# Reshaping a minibinder against phosphoribosylanthranilate isomerase

The starting design was a 94-residue minibinder that laid its β-sheet against helices of a bacterial phosphoribosylanthranilate isomerase, an enzyme of tryptophan biosynthesis. Every structure and binding outcome here was computed, not measured.

Target sequence: MFTKVCGLTTRQQIDKAISYGYDAIGIVTYAKSKRYCPHAKALELAMHAKGRVKTVVVGKTYEDVKDVAYAFDYTQIHEARQVPHLILALKEMPPAAIQYDYFIYDASIGSGTFKPFPEWVKTMADKIILAGGLNPQNVCAVIKAIRPFGVDVSSGVETQGVKDFGLMKAFIDAVRNCLD

Starting design: GKRVTIRIFVGLEYLYLVVRIEDEDEEDEDEDEDEDVFVFYGKKKSDDDDELKKEIEKLKKKGMKIAKEKTGKDVTIESMTFEDKVLTVTLKLN

A model of the two together, with the target as the first chain:
Amino acid sequence: MFTKVCGLTTRQQIDKAISYGYDAIGIVTYAKSKRYCPHAKALELAMHAKGRVKTVVVGKTYEDVKDVAYAFDYTQIHEARQVPHLILALKEMPPAAIQYDYFIYDASIGSGTFKPFPEWVKTMADKIILAGGLNPQNVCAVIKAIRPFGVDVSSGVETQGVKDFGLMKAFIDAVRNCLD
Amino acid sequence: GKRVTIRIFVGLEYLYLVVRIEDEDEEDEDEDEDEDVFVFYGKKKSDDDDELKKEIEKLKKKGMKIAKEKTGKDVTIESMTFEDKVLTVTLKLN
């Protein structure tokens, strides 16, 4: 199953994600993020990761990422806007007019309340990367319920706001071992 | 020894200067690597190739000055490449 880890800020975190077998990494250039990576640092990390793992620059809007997007394999934004190499991340159904390489549905599962998925999510689950509050303890149950194309994790593999390598390993192991 | 690398990235609107100073034997280093990275940026003045080259040359000189200040050693260029909108300069410490 396609597995992405988001909010990486160091070369070591990238190297660990690669060694654990993550398919993609996210680097956040939105200034209000707890995992904010200034543009120059994001470019350095992209160069470090290039050719070894799929690289994604992440913003709320295209303006957060546009100056540096050229250095990444994909541009992830949280608005319905047509841009090159798009990963579209929304809390609702994607507009039919927007073309994207991947779609991330932000379900906000980690709020401590598991709500039923909307029918459109179940209908297109095999084309959805599922995000929003996933962690090593809940990811397998969510995979069994929805059977998504992939999963995306950020805070669910952190301890006190810092990427925890043990949790990163535990998360991808839970994903890899979930479906028998 | 120490390895010093200058990178100048050409964005759509900005130029980004990164100076990285690292020990060649550091394999385990974590968050402390960020303390050896010096970052500066400035809005790009022109898309003209000749003017852009002048701006990049200015930032390269700034990066070499930073490297000299931070290492306390004279610096010379060991290698220089420009690919994919990135100038990479490897420095020799003397």

At the center, binder F9 rested on target L43, E44 and M47. Binder Y16 lay across target H39, A40, L43, D67 and V68, hydrogen bonding to H39 and D67. On one side, binder R7 and R20 formed salt bridges with target E44. On the other, the binder loop from V10 to Y14 made backbone hydrogen bonds with target D67 and Y70.

Each design was made from the running best and compared with it.

## 1. G11H and Y14R

In summary, G11H with Y14R was a large predicted setback. Binder G11 had grazed target D67 and Y70, while binder Y14 had leaned on D67 and made a backbone hydrogen bond to it. The new design could not be placed reliably, so its contacts were unknown and neither replacement could be singled out. Both were dropped.

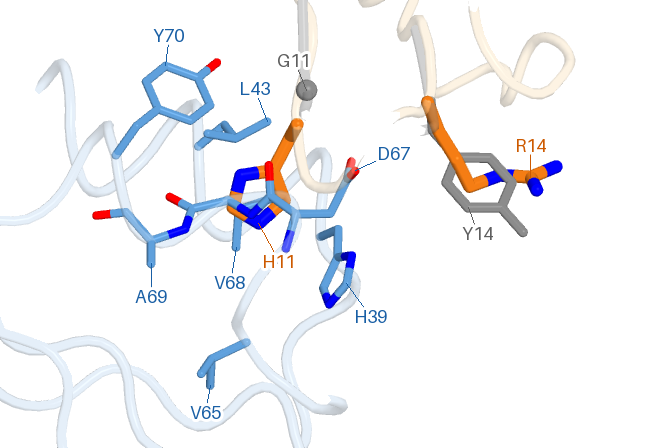
G11H and Y14R laid onto the earlier pose, with old side chains gray, new ones orange and target residues, including H39, D67 and Y70, blue. Only one of the repeated predictions is pictured each time, with dashes for its possible hydrogen bonds; the discussion ignores those that don't recur across predictions.

## 2. Y14K and F40G

Y14K and F40G pushed predicted binding upward. Binder K14 kept the backbone hydrogen bond to target D67 but gave up the tyrosine's packing. A positive charge may have suited that acidic neighbor, although no salt bridge appeared. Binder position 40 had no lasting target contact before or after. Either replacement could have contributed, and both entered the running best.

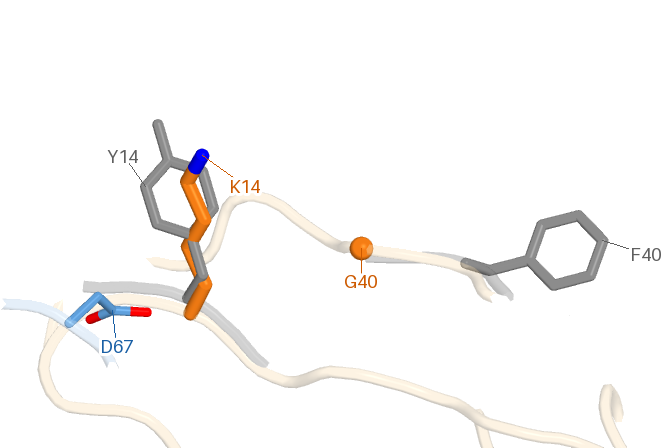
Y14K and F40G, shown with target D67.

## 3. G11N

After G11N, the binder was expected to bind far more loosely. Its glycine had only brushed target D67 and Y70, yet asparagine left no dependable pose. Glycine fits tight spaces and allows unusual backbone angles, and this loop may have needed either property. G11 stayed.

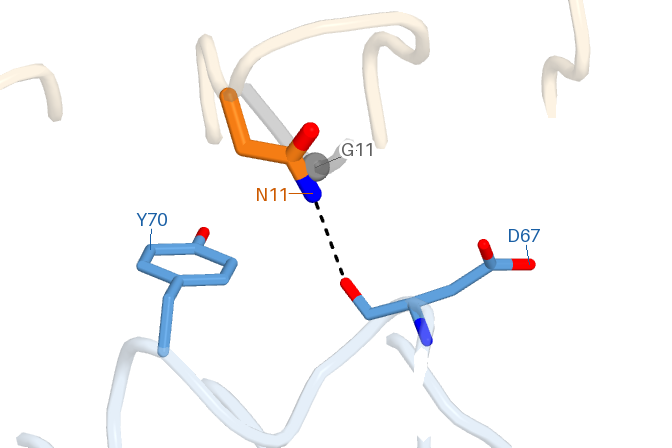
G11N beside target D67 and Y70.

## 4. F9G and V39F

Compared with the running best, F9G with V39F was predicted to reduce affinity sharply. Binder F9 had covered target L43, E44 and M47, while binder V39 had lightly touched target A40. No trustworthy pose remained. Removing the central ring plausibly cost hydrophobic packing, though added bulk at position 39 could also have interfered. Neither was kept.

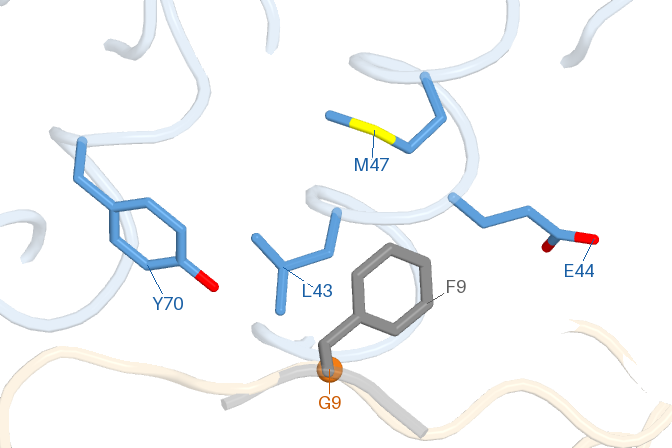
F9G with target L43, E44, M47 and Y70.

## 5. L12F and D34W

The computed verdict on L12F with D34W was reduced binding. Binder F12 reproduced the leucine's hydrogen bonds and packing with target D67. Binder W34 settled against target A40 and K41, whereas the aspartate had made no stable contact. The contacts did not explain the decline, and the pair was discarded.

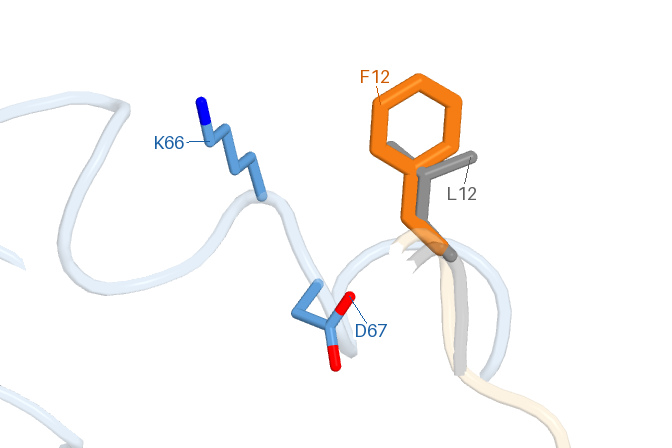
L12F near target K66 and D67.

## 6. R7Y and L12G

R7Y with L12G amounted to a predicted improvement. Binder Y7 traded the salt bridge with target E44 for packing against it, stayed on M47 and hydrogen bonded to target R11. Tyrosine may have suited this spot by offering a flat ring and a hydroxyl without putting positive charge near that arginine.

Binder G12 kept a backbone hydrogen bond to target D67 but lost its packing and backbone-to-backbone bond there. Elsewhere, binder V37 met target K41, and binder Y16 lost its bond to target H39. Both replacements were carried forward, with the credit unresolved.

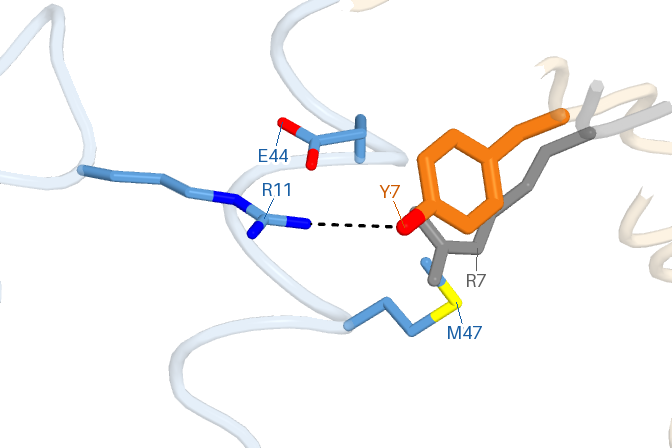
R7Y with target R11, E44 and M47.

## 7. K14Y

Basically, K14Y pushed modelled binding downward. The backbone hydrogen bond to target D67 survived. Binder Y16 regained its bond to target H39 and binder K85 met target Y70, but binder Y7 lost its bond to target R11 and binder V37 left target K41. This lone reversal showed that the predictions preferred lysine to tyrosine in this background, so K14 remained.

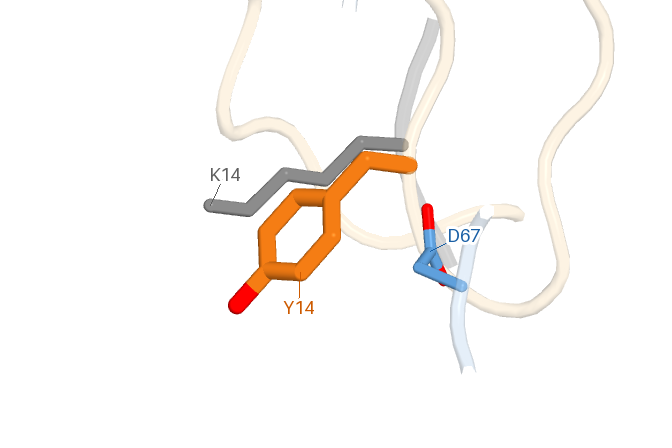
K14Y beside target D67.

## 8. E13L and K14R

With E13L and K14R, the binder was expected to hold more loosely. Both positions kept their backbone hydrogen bonds to target D67, and leucine removed a negative charge close to it. However, binder G12 lost its bond to D67, the bond to target Y70 moved from binder V10 to G11, and binder Y16 left target V68. A shifted loop may have outweighed any relief of repulsion. The pair was dropped.

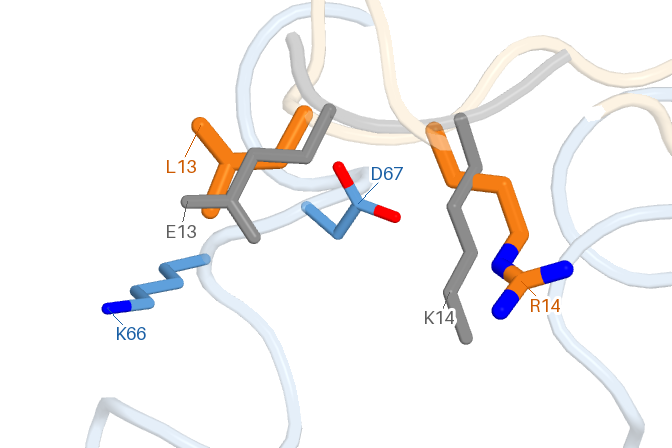
E13L and K14R near target K66 and D67.

## 9. K14R and Y16R

Relative to the running best, K14R with Y16R was predicted to weaken affinity greatly. Binder R16 formed a salt bridge with target D67 and both touched and hydrogen bonded to H39, but lost the tyrosine's packing on A40, L43, D67 and V68. Binder R14 scarcely reached D67, and binder Y7 and F9 came off target E44. The new charge pair apparently could not make up for the lost packing, though neither replacement was tested alone. Neither was retained.

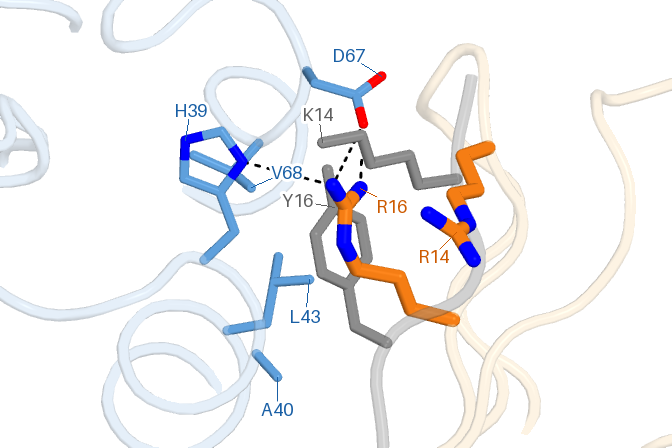
Y16R and K14R with target H39, A40, L43, D67 and V68.

## 10. R20K and E33D

The modelled verdict on R20K with E33D was much weaker binding. Binder R20 had paired with target E44 and lain against target R11 despite their like charges, while binder E33 had skimmed target R11 and Q12. Both replacements preserved charge, yet no reliable pose emerged, suggesting that reach or shape mattered. Both were set aside.

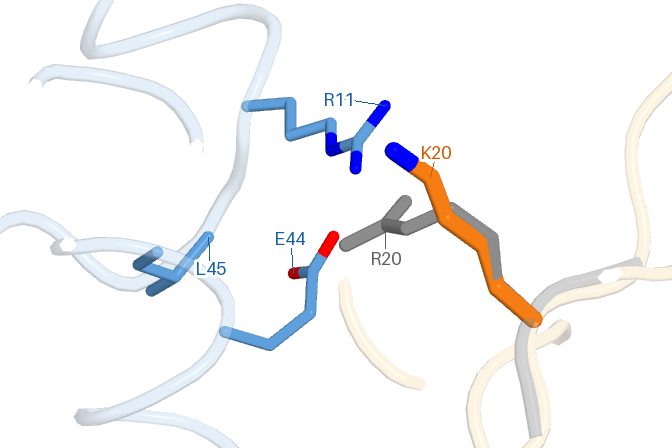
R20K laid onto the earlier pose, with target R11, E44 and L45.

## 11. F9I and R20Y

In short, F9I with R20Y was a severe predicted setback, and the design had no credible placement. Isoleucine, though hydrophobic, may not have covered target L43, E44 and M47 as the ring had, and tyrosine could not supply the salt bridge to target E44. Either loss might have sufficed. The running best stood.

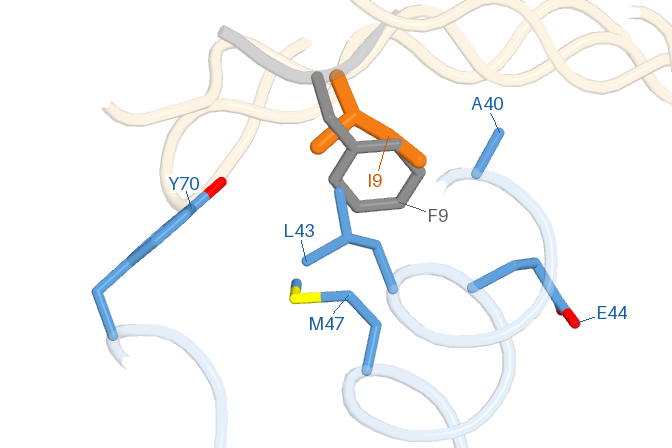
F9I with target A40, L43, E44, M47 and Y70.

## 12. F9S and V37E

F9S and V37E drove predicted binding steeply downward. Binder V37 had rested on target K41, but without a dependable pose there was no evidence that glutamate paired with that lysine. Small, polar serine was probably a poor match for target L43 and M47, although F9 was again not replaced alone. Both were discarded.

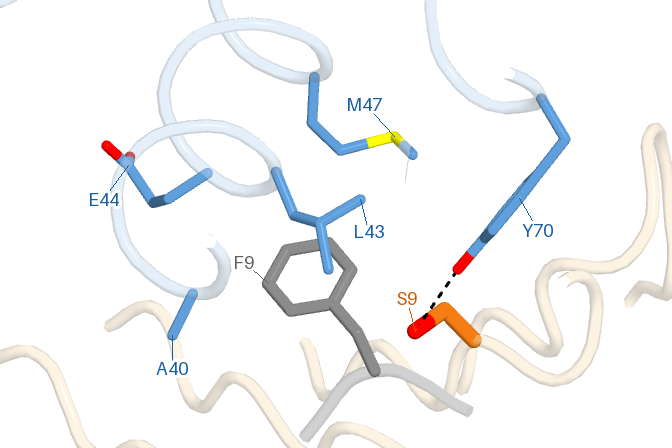
F9S with target A40, L43, E44, M47 and Y70.

## 13. Y7F and G11L

After Y7F and G11L, the binder was expected to bind far less tightly, and its position became uncertain. Phenylalanine lacked the hydroxyl that had presumably bonded to target R11, and leucine added bulk near target D67 and Y70. Given the G11N result, losing the binder's glycine could have been enough. Neither was kept.

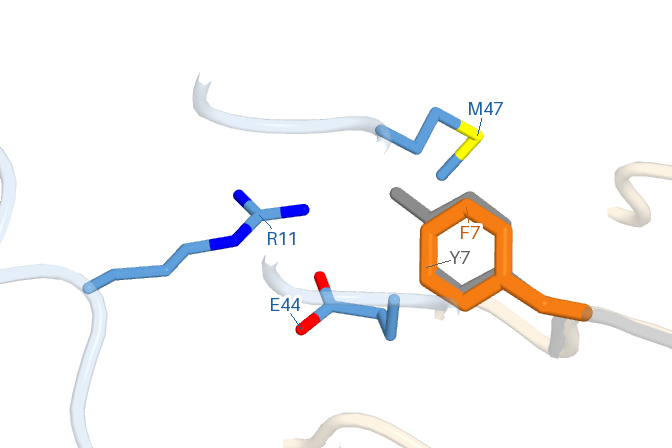
Y7F laid onto the earlier pose, with target R11, E44 and M47.

## 14. I56R

I56R, compared with the running best, was predicted to enhance affinity. This position in the binder's helix made no persistent target contact with either side chain. Elsewhere, binder Y16 regained its hydrogen bond to target H39, binder G11 took over from V10 in bonding to target Y70, and binder G12 lost its bond to target D67. The effect was presumably indirect, and these shifts did not clearly explain it. I56R joined the running best.

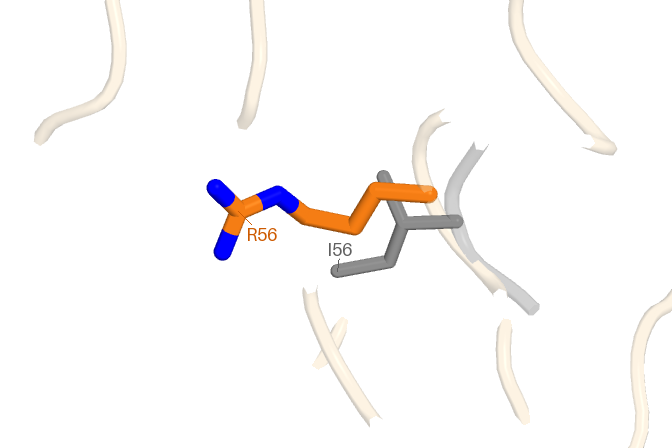
I56R, with no target residue close enough to draw.

## 15. L15G

The computed verdict on L15G was greatly reduced binding. Neither residue steadily touched the target, yet binder Y7 lost its bond to target R11 and binder F9 left target E44. Binder D36 approached the like-charged E44, and binder F38 met target A40 and K41. Glycine may have loosened the binder strand carrying Y16. L15 stayed.

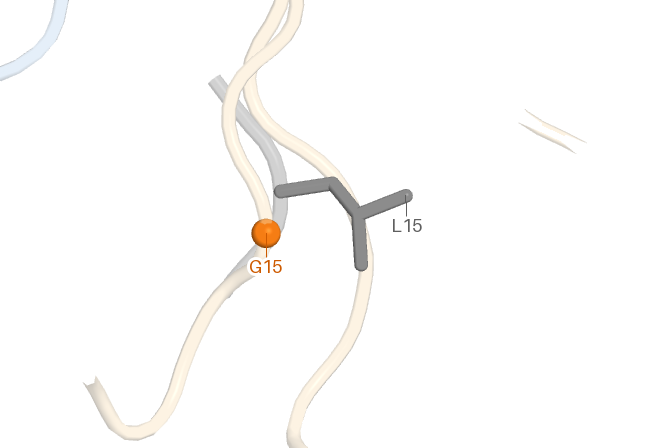
L15G, with no target residue within drawing range.

## 16. L17P

Overall, L17P was a large predicted setback. Binder L17 had only grazed target A40, but proline left no convincing pose. Proline lacks the backbone NH used in strand pairing, so it probably distorted the sheet between binder Y16 and V18. It was not carried forward.

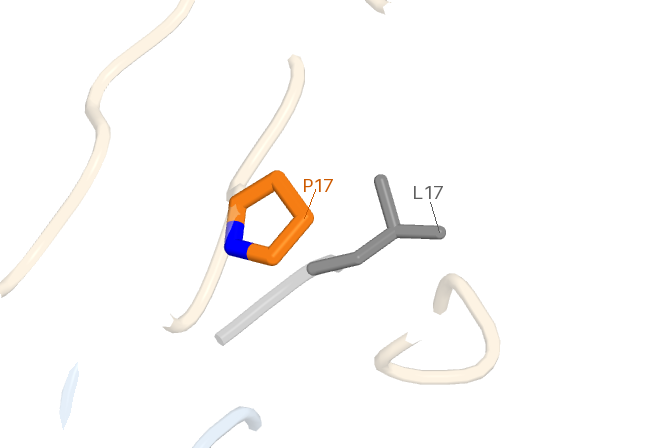
L17P, with no target residue near enough to show.

## 17. E29W

E29W pushed predicted binding far downward. From a binder loop, E29 had made a salt bridge with target K16 and a backbone hydrogen bond to target Q12, whereas tryptophan made no lasting contact. Binder Y7 also lost its bond to target R11, and the bonds to target D67 and Y70 rearranged. The glutamate seemed to anchor this edge of the interface, and it was retained.

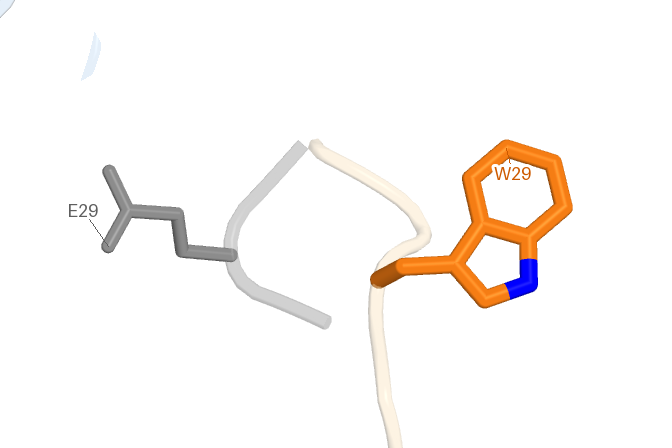
E29W, with the old binder laid onto the new pose and no target residue close enough to draw.

## The final design and what the target favored

The best design carried R7Y, L12G, Y14K, F40G and I56R, and was predicted to bind far better than the start, with a confidently modelled interface.

Final sequence: GKRVTIYIFVGGEKLYLVVRIEDEDEEDEDEDEDEDVFVGYGKKKSDDDDELKKEREKLKKKGMKIAKEKTGKDVTIESMTFEDKVLTVTLKLN

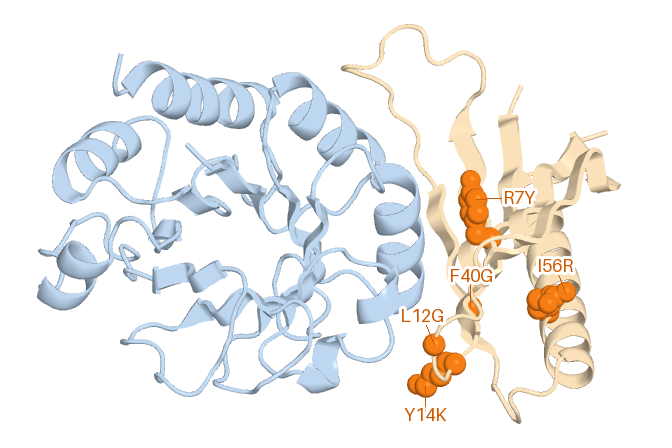
The final complex, with the target pale blue, the binder pale orange and side chains that differ from the start as orange spheres.

The predictions favored aromatic side chains on the binder's sheet: F9 over target L43, E44 and M47, Y16 spanning target H39 to D67, and Y7 reaching target R11. Binder valines 18, 37, 39 and 86 filled in around them. At the edges, the favored design paired binder R20 with target E44 and binder E29 with target K16. The binder loop facing target D67 and Y70 worked through backbone hydrogen bonds and fared best with glycine at 11 and lysine at 14.

The predictions disfavored designs that removed the binder's central rings, gave position 11 a side chain, disturbed those salt bridges, or put glycine or proline beside Y16, even at positions that hardly met the target.